# Tuning a minibinder against an Acetobacterium tetraphosphatase

The starting design is a 79-residue minibinder that rests two helices and a tail loop against the symmetrical bis(5'-nucleosyl)-tetraphosphatase of Acetobacterium. All structures and outcomes here are computed, and none is measured.

Target sequence: MNWTDIEEDLKRILTPKRFTHTQNVVEAAEKLAHNFGCDQDQARLAALLHDCAKNLTDEQQLDCAKRHQIKIDRVSRNDPQLLHGPVGAVLAKERYGINDTAIQNAIDCHTTGCKNMSTLDKIIYLADYIEKDRTFPGVETIRQMADTDLDGATIMALTNCICHVARTGALLHKRTIDARNDLIIKTINLKKIKKESE

Starting binder sequence: STPEEDEAAVKAFMKTMGKIEKASVRGAKEYARKKGYDLSTEEGKAALKPFLYLFQAFMMFMQALFFALTGIDEFKYPQ

The binder's first helix crosses the target's Thr135–Gly138 loop and the helix beginning at Val139. Its second helix runs from target Thr148 and Asp149, past Met145 and Met156, to Arg167. Each design mutates the baseline, meaning the best binder so far.

## The two binder helices

Given p.Glu21Lys and p.Gln56Ile, the design is expected to fall short of the baseline in binding the target. Binder Glu21 normally hydrogen-bonds to the backbone of target Gly138, Glu140 and Thr141, and binder Gln56 to that of target Met156. The mutant cannot be placed reliably. Reversing a charge beside backbone amides is a plausible cause, but neither mutation is isolated.

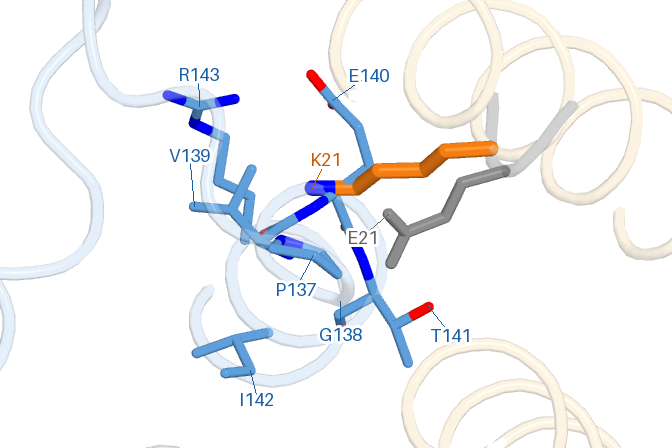
p.Glu21Lys, laid onto the earlier pose, with the old side chain gray, the new one orange and target Pro137–Arg143 blue. These views use one predicted model apiece and draw its polar contacts as dashes; the text counts only contacts that most of the models share.

With p.Gln56Asn, predicted binding is much stronger than the baseline's. The shorter amide on the second helix still touches target Met156, but trades its hydrogen bond there for bonds to target Thr141, Asn160 and the Gly138 backbone. It appears to fit better between the target's helices. This design becomes the baseline.

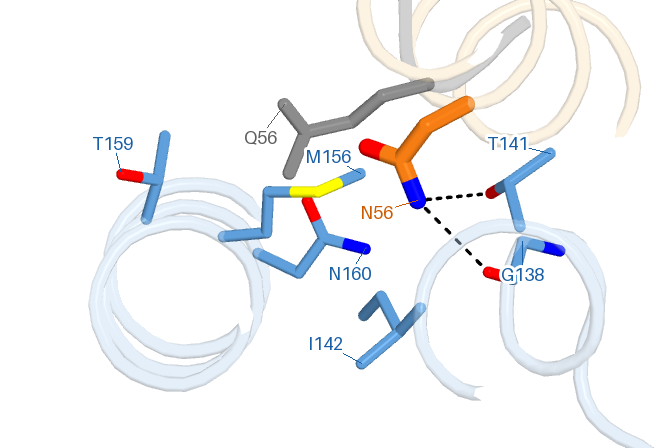
p.Gln56Asn among target Gly138, Thr141, Met156 and Asn160.

The p.Leu48His form is predicted to grip the target less tightly. Both side chains lean on target Gln144 from the second helix, while binder Lys22 loses its salt bridge to target Glu140. The local contacts do not explain the decline.

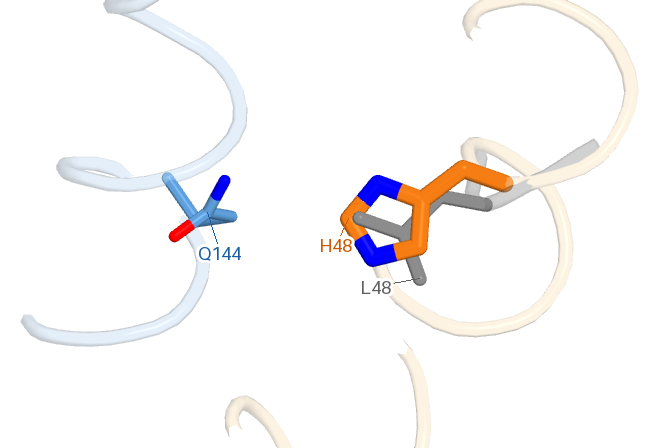
p.Leu48His beside target Gln144.

I'd call p.Glu21Tyr with p.Lys45Ser a heavy loser for predicted binding. In the baseline, binder Glu21 bonds to the target backbone from Gly138 to Thr141, and binder Lys45 rests on target Thr148. No dependable pose emerges. An aromatic ring probably suits that backbone niche poorly, though the serine may also contribute.

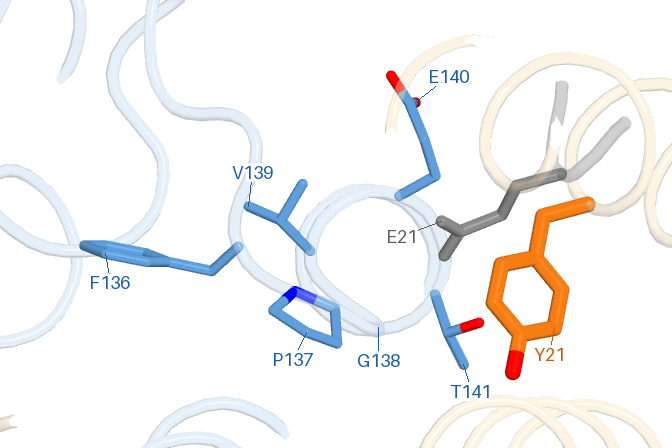
p.Glu21Tyr beside target Phe136–Thr141.

Given p.Leu52Ser and p.Phe55Asp, binding is expected to fall far below the baseline's. On the second helix, Leu52 covers target Thr141, Gln144 and Met145, whereas serine hardly reaches the surface. Aspartate replaces phenylalanine's packing on target Thr141 with a hydrogen bond, and the binder shifts. The new bond seemingly cannot repay the lost hydrophobic cover.

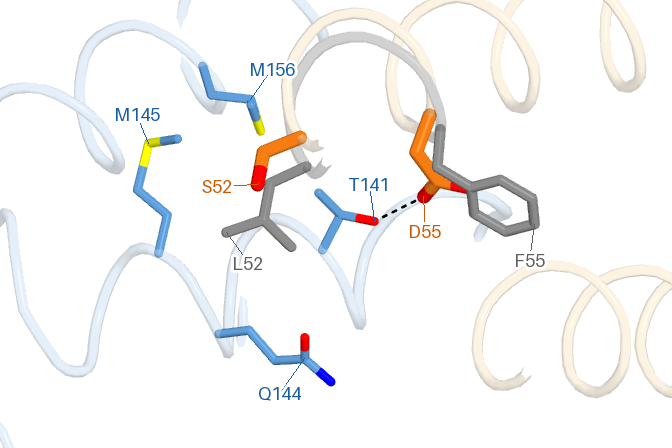
p.Leu52Ser and p.Phe55Asp facing target Thr141, Gln144 and Met145.

## The tail, the Asn160 helix and the Gly138 loop

For p.Met60Asn with p.Gln79Thr, modelled binding is weaker than the baseline's. Binder position 60 switches from packing against target Asn160 to hydrogen-bonding with it, and binder Asn56 loses its own bond there, suggesting competition. The tail's last residue leaves target Tyr129, Phe136 and His164 for target Arg18, Lys54, His84 and Arg134. Either change could be responsible.

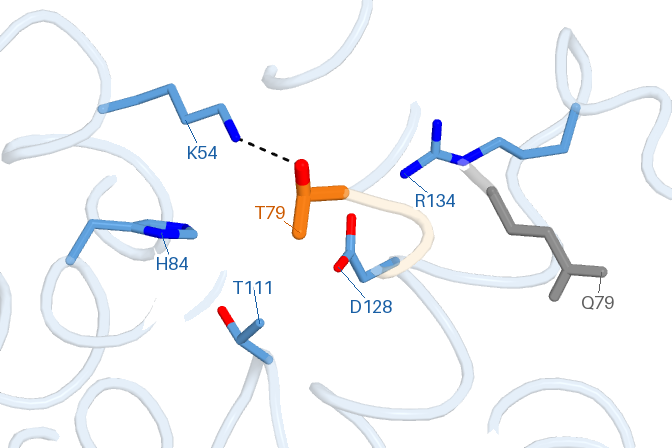
p.Gln79Thr near target Lys54, His84 and Arg134, with the old binder laid onto the new pose.

The p.Glu21Asn form is computed to hold the target less tightly. Asparagine keeps hydrogen bonds to target Glu140 and Thr141 but loses those to Gly138 and Val139. Binder Asn56 also loses its bonds to target Gly138 and Thr141. A shorter, neutral side chain seems to sustain only part of this network.

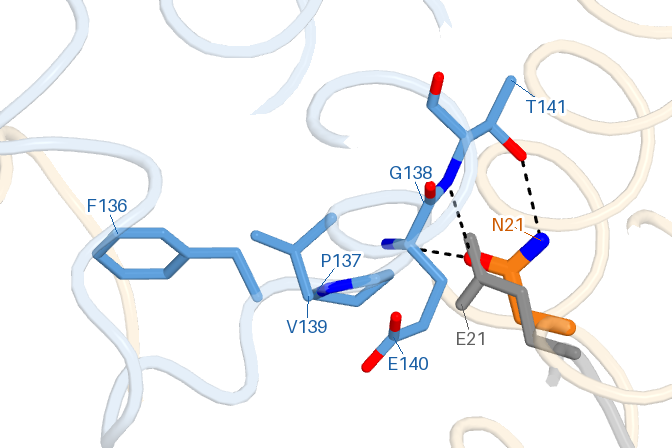
p.Glu21Asn beside target Gly138, Val139, Glu140 and Thr141.

I'd rate p.Met60Tyr a large loss for predicted binding. Flexible methionine lies against target Asn160, but with tyrosine the binder finds no convincing placement. The rigid ring may be too bulky for this spot.

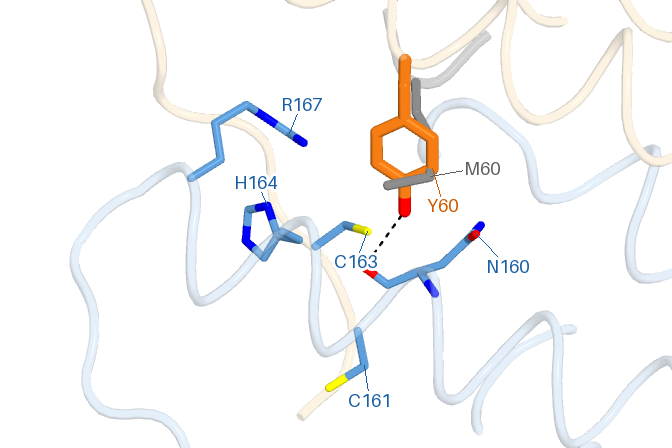
p.Met60Tyr near target Asn160, Cys163 and His164.

Given p.His21 in place of glutamate, that is p.Glu21His, the design is expected to bind far more weakly than the baseline. Its pose is uncertain, so new contacts cannot be read. A mostly neutral imidazole is probably a poor substitute for a carboxylate that accepts hydrogen bonds along the target backbone.

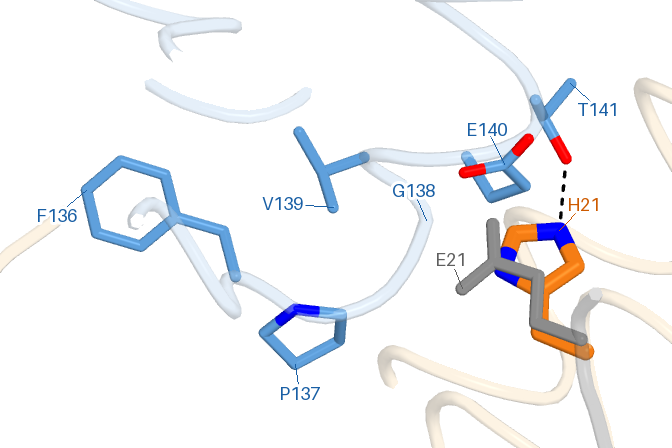
p.Glu21His beside target Phe136–Thr141.

With p.Met59Glu and p.Ala64Gly, computed binding is much weaker than the baseline's. Binder Met59 ordinarily covers target Pro137 and Gly138, and binder Ala64 touches target Arg167. The mutant has no trustworthy pose. Burying a charge could be costly, as could loosening the second helix with glycine.

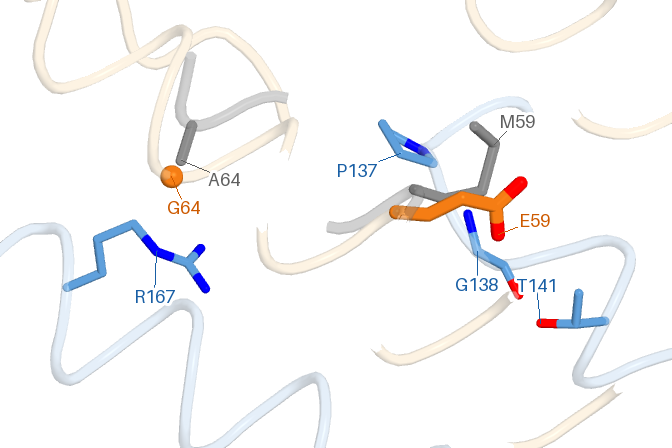
p.Met59Glu and p.Ala64Gly with target Pro137, Gly138 and Arg167.

The form carrying p.Val25Ser and p.Met60Asn is predicted to grip far less tightly. Nonpolar side chains that meet target Gln144 and Asn160, respectively, both turn polar, and the binder's placement becomes uncertain. Both designs containing binder Asn60 fare worse, but neither tests it alone.

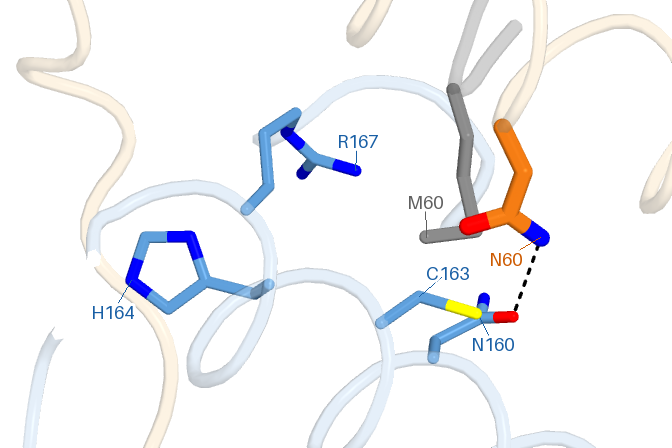
p.Met60Asn near target Asn160, Cys163 and His164.

## The Pro137 rim and the Thr141 helix

I'd call p.Met14Trp with p.Phe75Arg a big winner for predicted binding. On the first helix, methionine touches only target Pro137, while tryptophan spreads over Thr135, Phe136 and Pro137. In the tail, position 75 moves from target Ala170 to Thr168. Broader cover of the loop is an appealing explanation, but the arginine may matter too. Both mutations join Asn56 in the baseline.

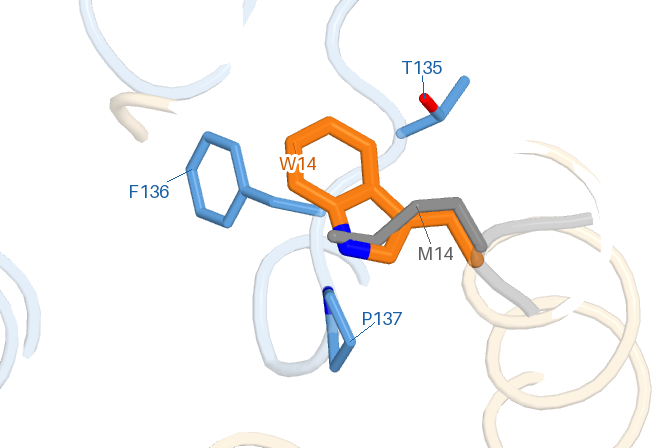
p.Met14Trp against target Thr135, Phe136 and Pro137.

Given p.Leu52Glu and p.Tyr53Thr, the design is expected to trail the new baseline badly in binding. Glutamate still touches target Thr141 and Met145 but drops Gln144. Tyrosine spans target Met145 and Met156, whereas threonine only grazes Met156. This methionine patch probably prefers large hydrophobic partners.

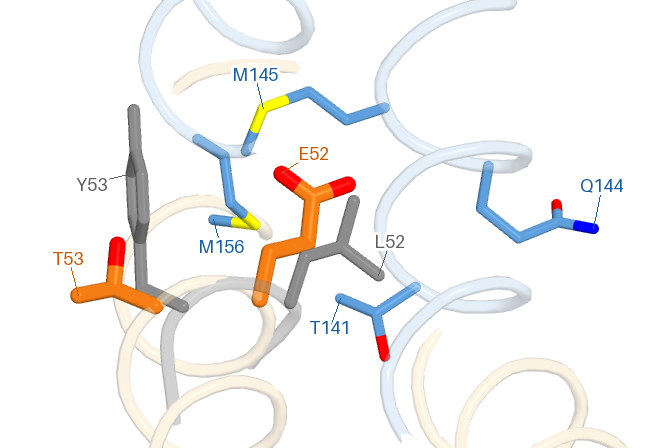
p.Leu52Glu and p.Tyr53Thr facing target Thr141, Met145 and Met156.

For p.Val25Ile with p.Phe55Ile, predicted binding is stronger than the baseline's. Binder position 25 extends its reach from target Gln144 to include Glu140 and Thr141. Binder Ile55 settles against target Thr141, which phenylalanine only brushes, and binder Lys22 regains its salt bridge. The pair appears to fit this helix more snugly, and both are carried forward.

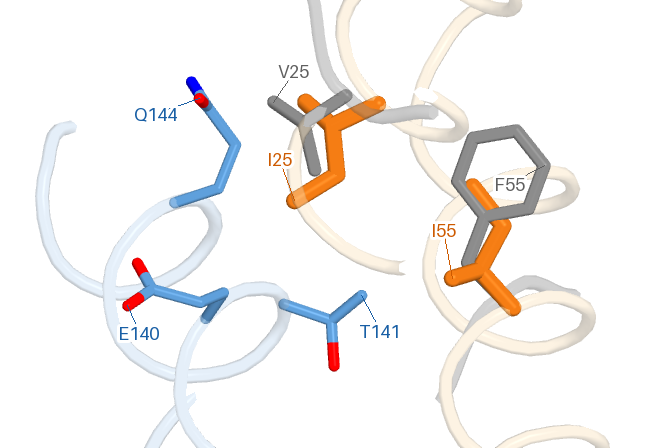
p.Val25Ile and p.Phe55Ile around target Glu140, Thr141 and Gln144.

The p.Asn56Phe form is modelled to grip about as tightly as the baseline. Asparagine's hydrogen bonds disappear, while the ring nestles among target Gly138, Thr141, Ile142, Met156 and Asn160. Packing apparently can stand in for polar bonds here. The baseline keeps Asn56.

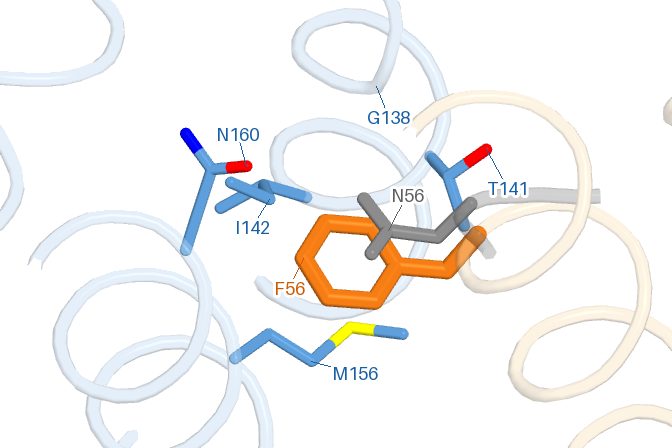
p.Asn56Phe among target Gly138, Thr141, Ile142, Met156 and Asn160.

I'd call p.Ala64Gln neutral for predicted binding. Either residue touches target Arg167 from the second helix, and the longer amide adds no hydrogen bond, which may be why little changes. Alanine stays.

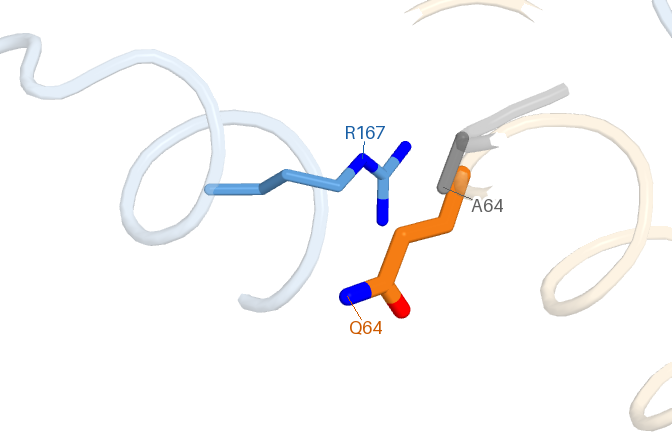
p.Ala64Gln beside target Arg167.

Given p.Ile25Leu and p.Leu52Met, the design is expected to roughly equal the baseline in binding. Binder Leu25 meets the same target residues as isoleucine, and binder Met52 adds target Thr141 to Gln144 and Met145, while binder Glu21 and Ile55 stop packing there. These similar hydrophobic residues seem mainly to redistribute contact, and neither is kept.

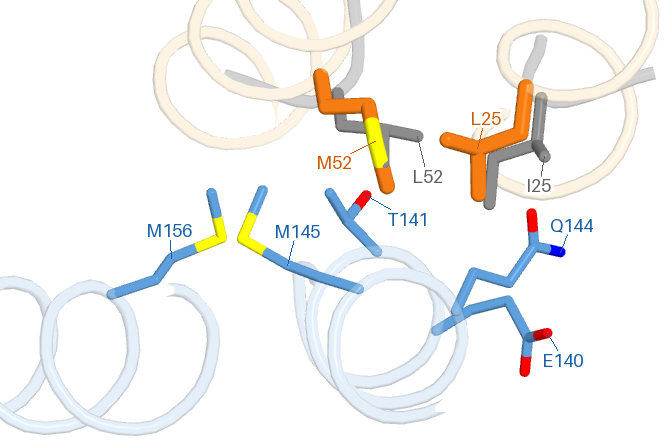
p.Ile25Leu and p.Leu52Met along target Glu140, Thr141, Gln144 and Met145.

With p.Glu21Gln, computed binding is far weaker than the baseline's. Glutamine still bonds to the target backbone from Gly138 to Thr141 but loses the bond to Thr141's side chain, and binder Asn56 loses its bonds to target Gly138 and Thr141. Since the shape hardly changes, charge is the likely difference: the exposed amides at the start of a helix favor an anion.

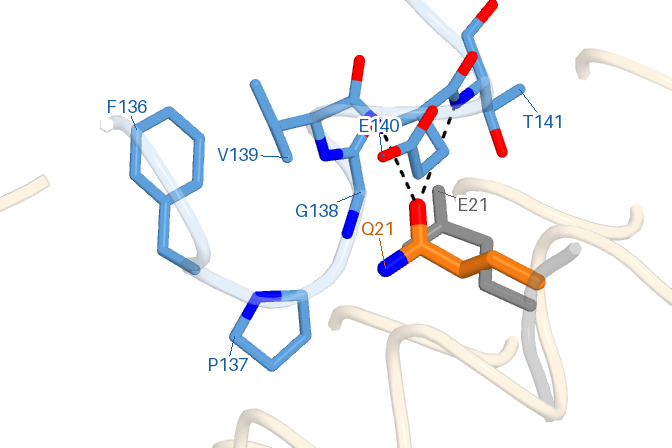
p.Glu21Gln beside target Pro137–Thr141.

## The whole interface

The best design combines p.Met14Trp, p.Val25Ile, p.Phe55Ile, p.Gln56Asn and p.Phe75Arg. Its interface is modelled with confidence, and its predicted binding is far stronger than that of the starting design.

Final binder sequence: STPEEDEAAVKAFWKTMGKIEKASIRGAKEYARKKGYDLSTEEGKAALKPFLYLINAFMMFMQALFFALTGIDERKYPQ

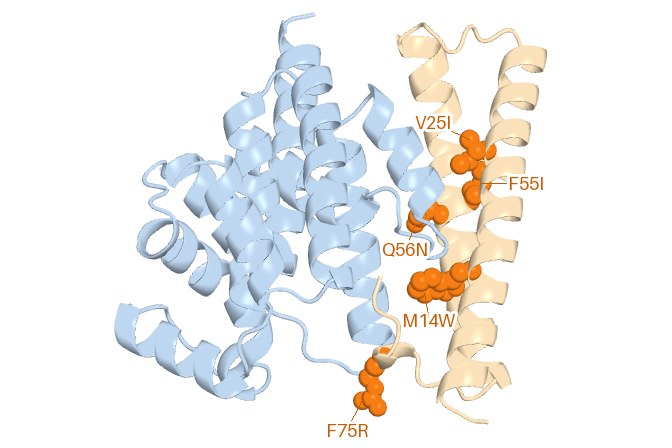
The final complex, with the target pale blue, the binder pale orange and side chains that differ from the start as orange spheres.

The predictions favor glutamate at binder position 21, capping the target helix that begins at Val139. Every replacement tried fares worse, even the similar amides. At binder position 56, they favor asparagine over glutamine, with a well-packed phenylalanine doing about as well as asparagine.

Around this core, they favor hydrophobic binder residues: isoleucine or leucine at 25, leucine or methionine at 52, tyrosine at 53, isoleucine at 55, and methionine at 59 and 60. Tryptophan at 14, over the target's Pro137 loop, is favored together with arginine at 75. Most of these preferences come from paired mutations, so individual contributions remain uncertain.

The predictions argue against removing the charge at binder position 21, placing histidine at 48 or tyrosine at 60, and putting small polar or acidic side chains where the binder's hydrophobic face covers target Pro137, Met145 and Met156.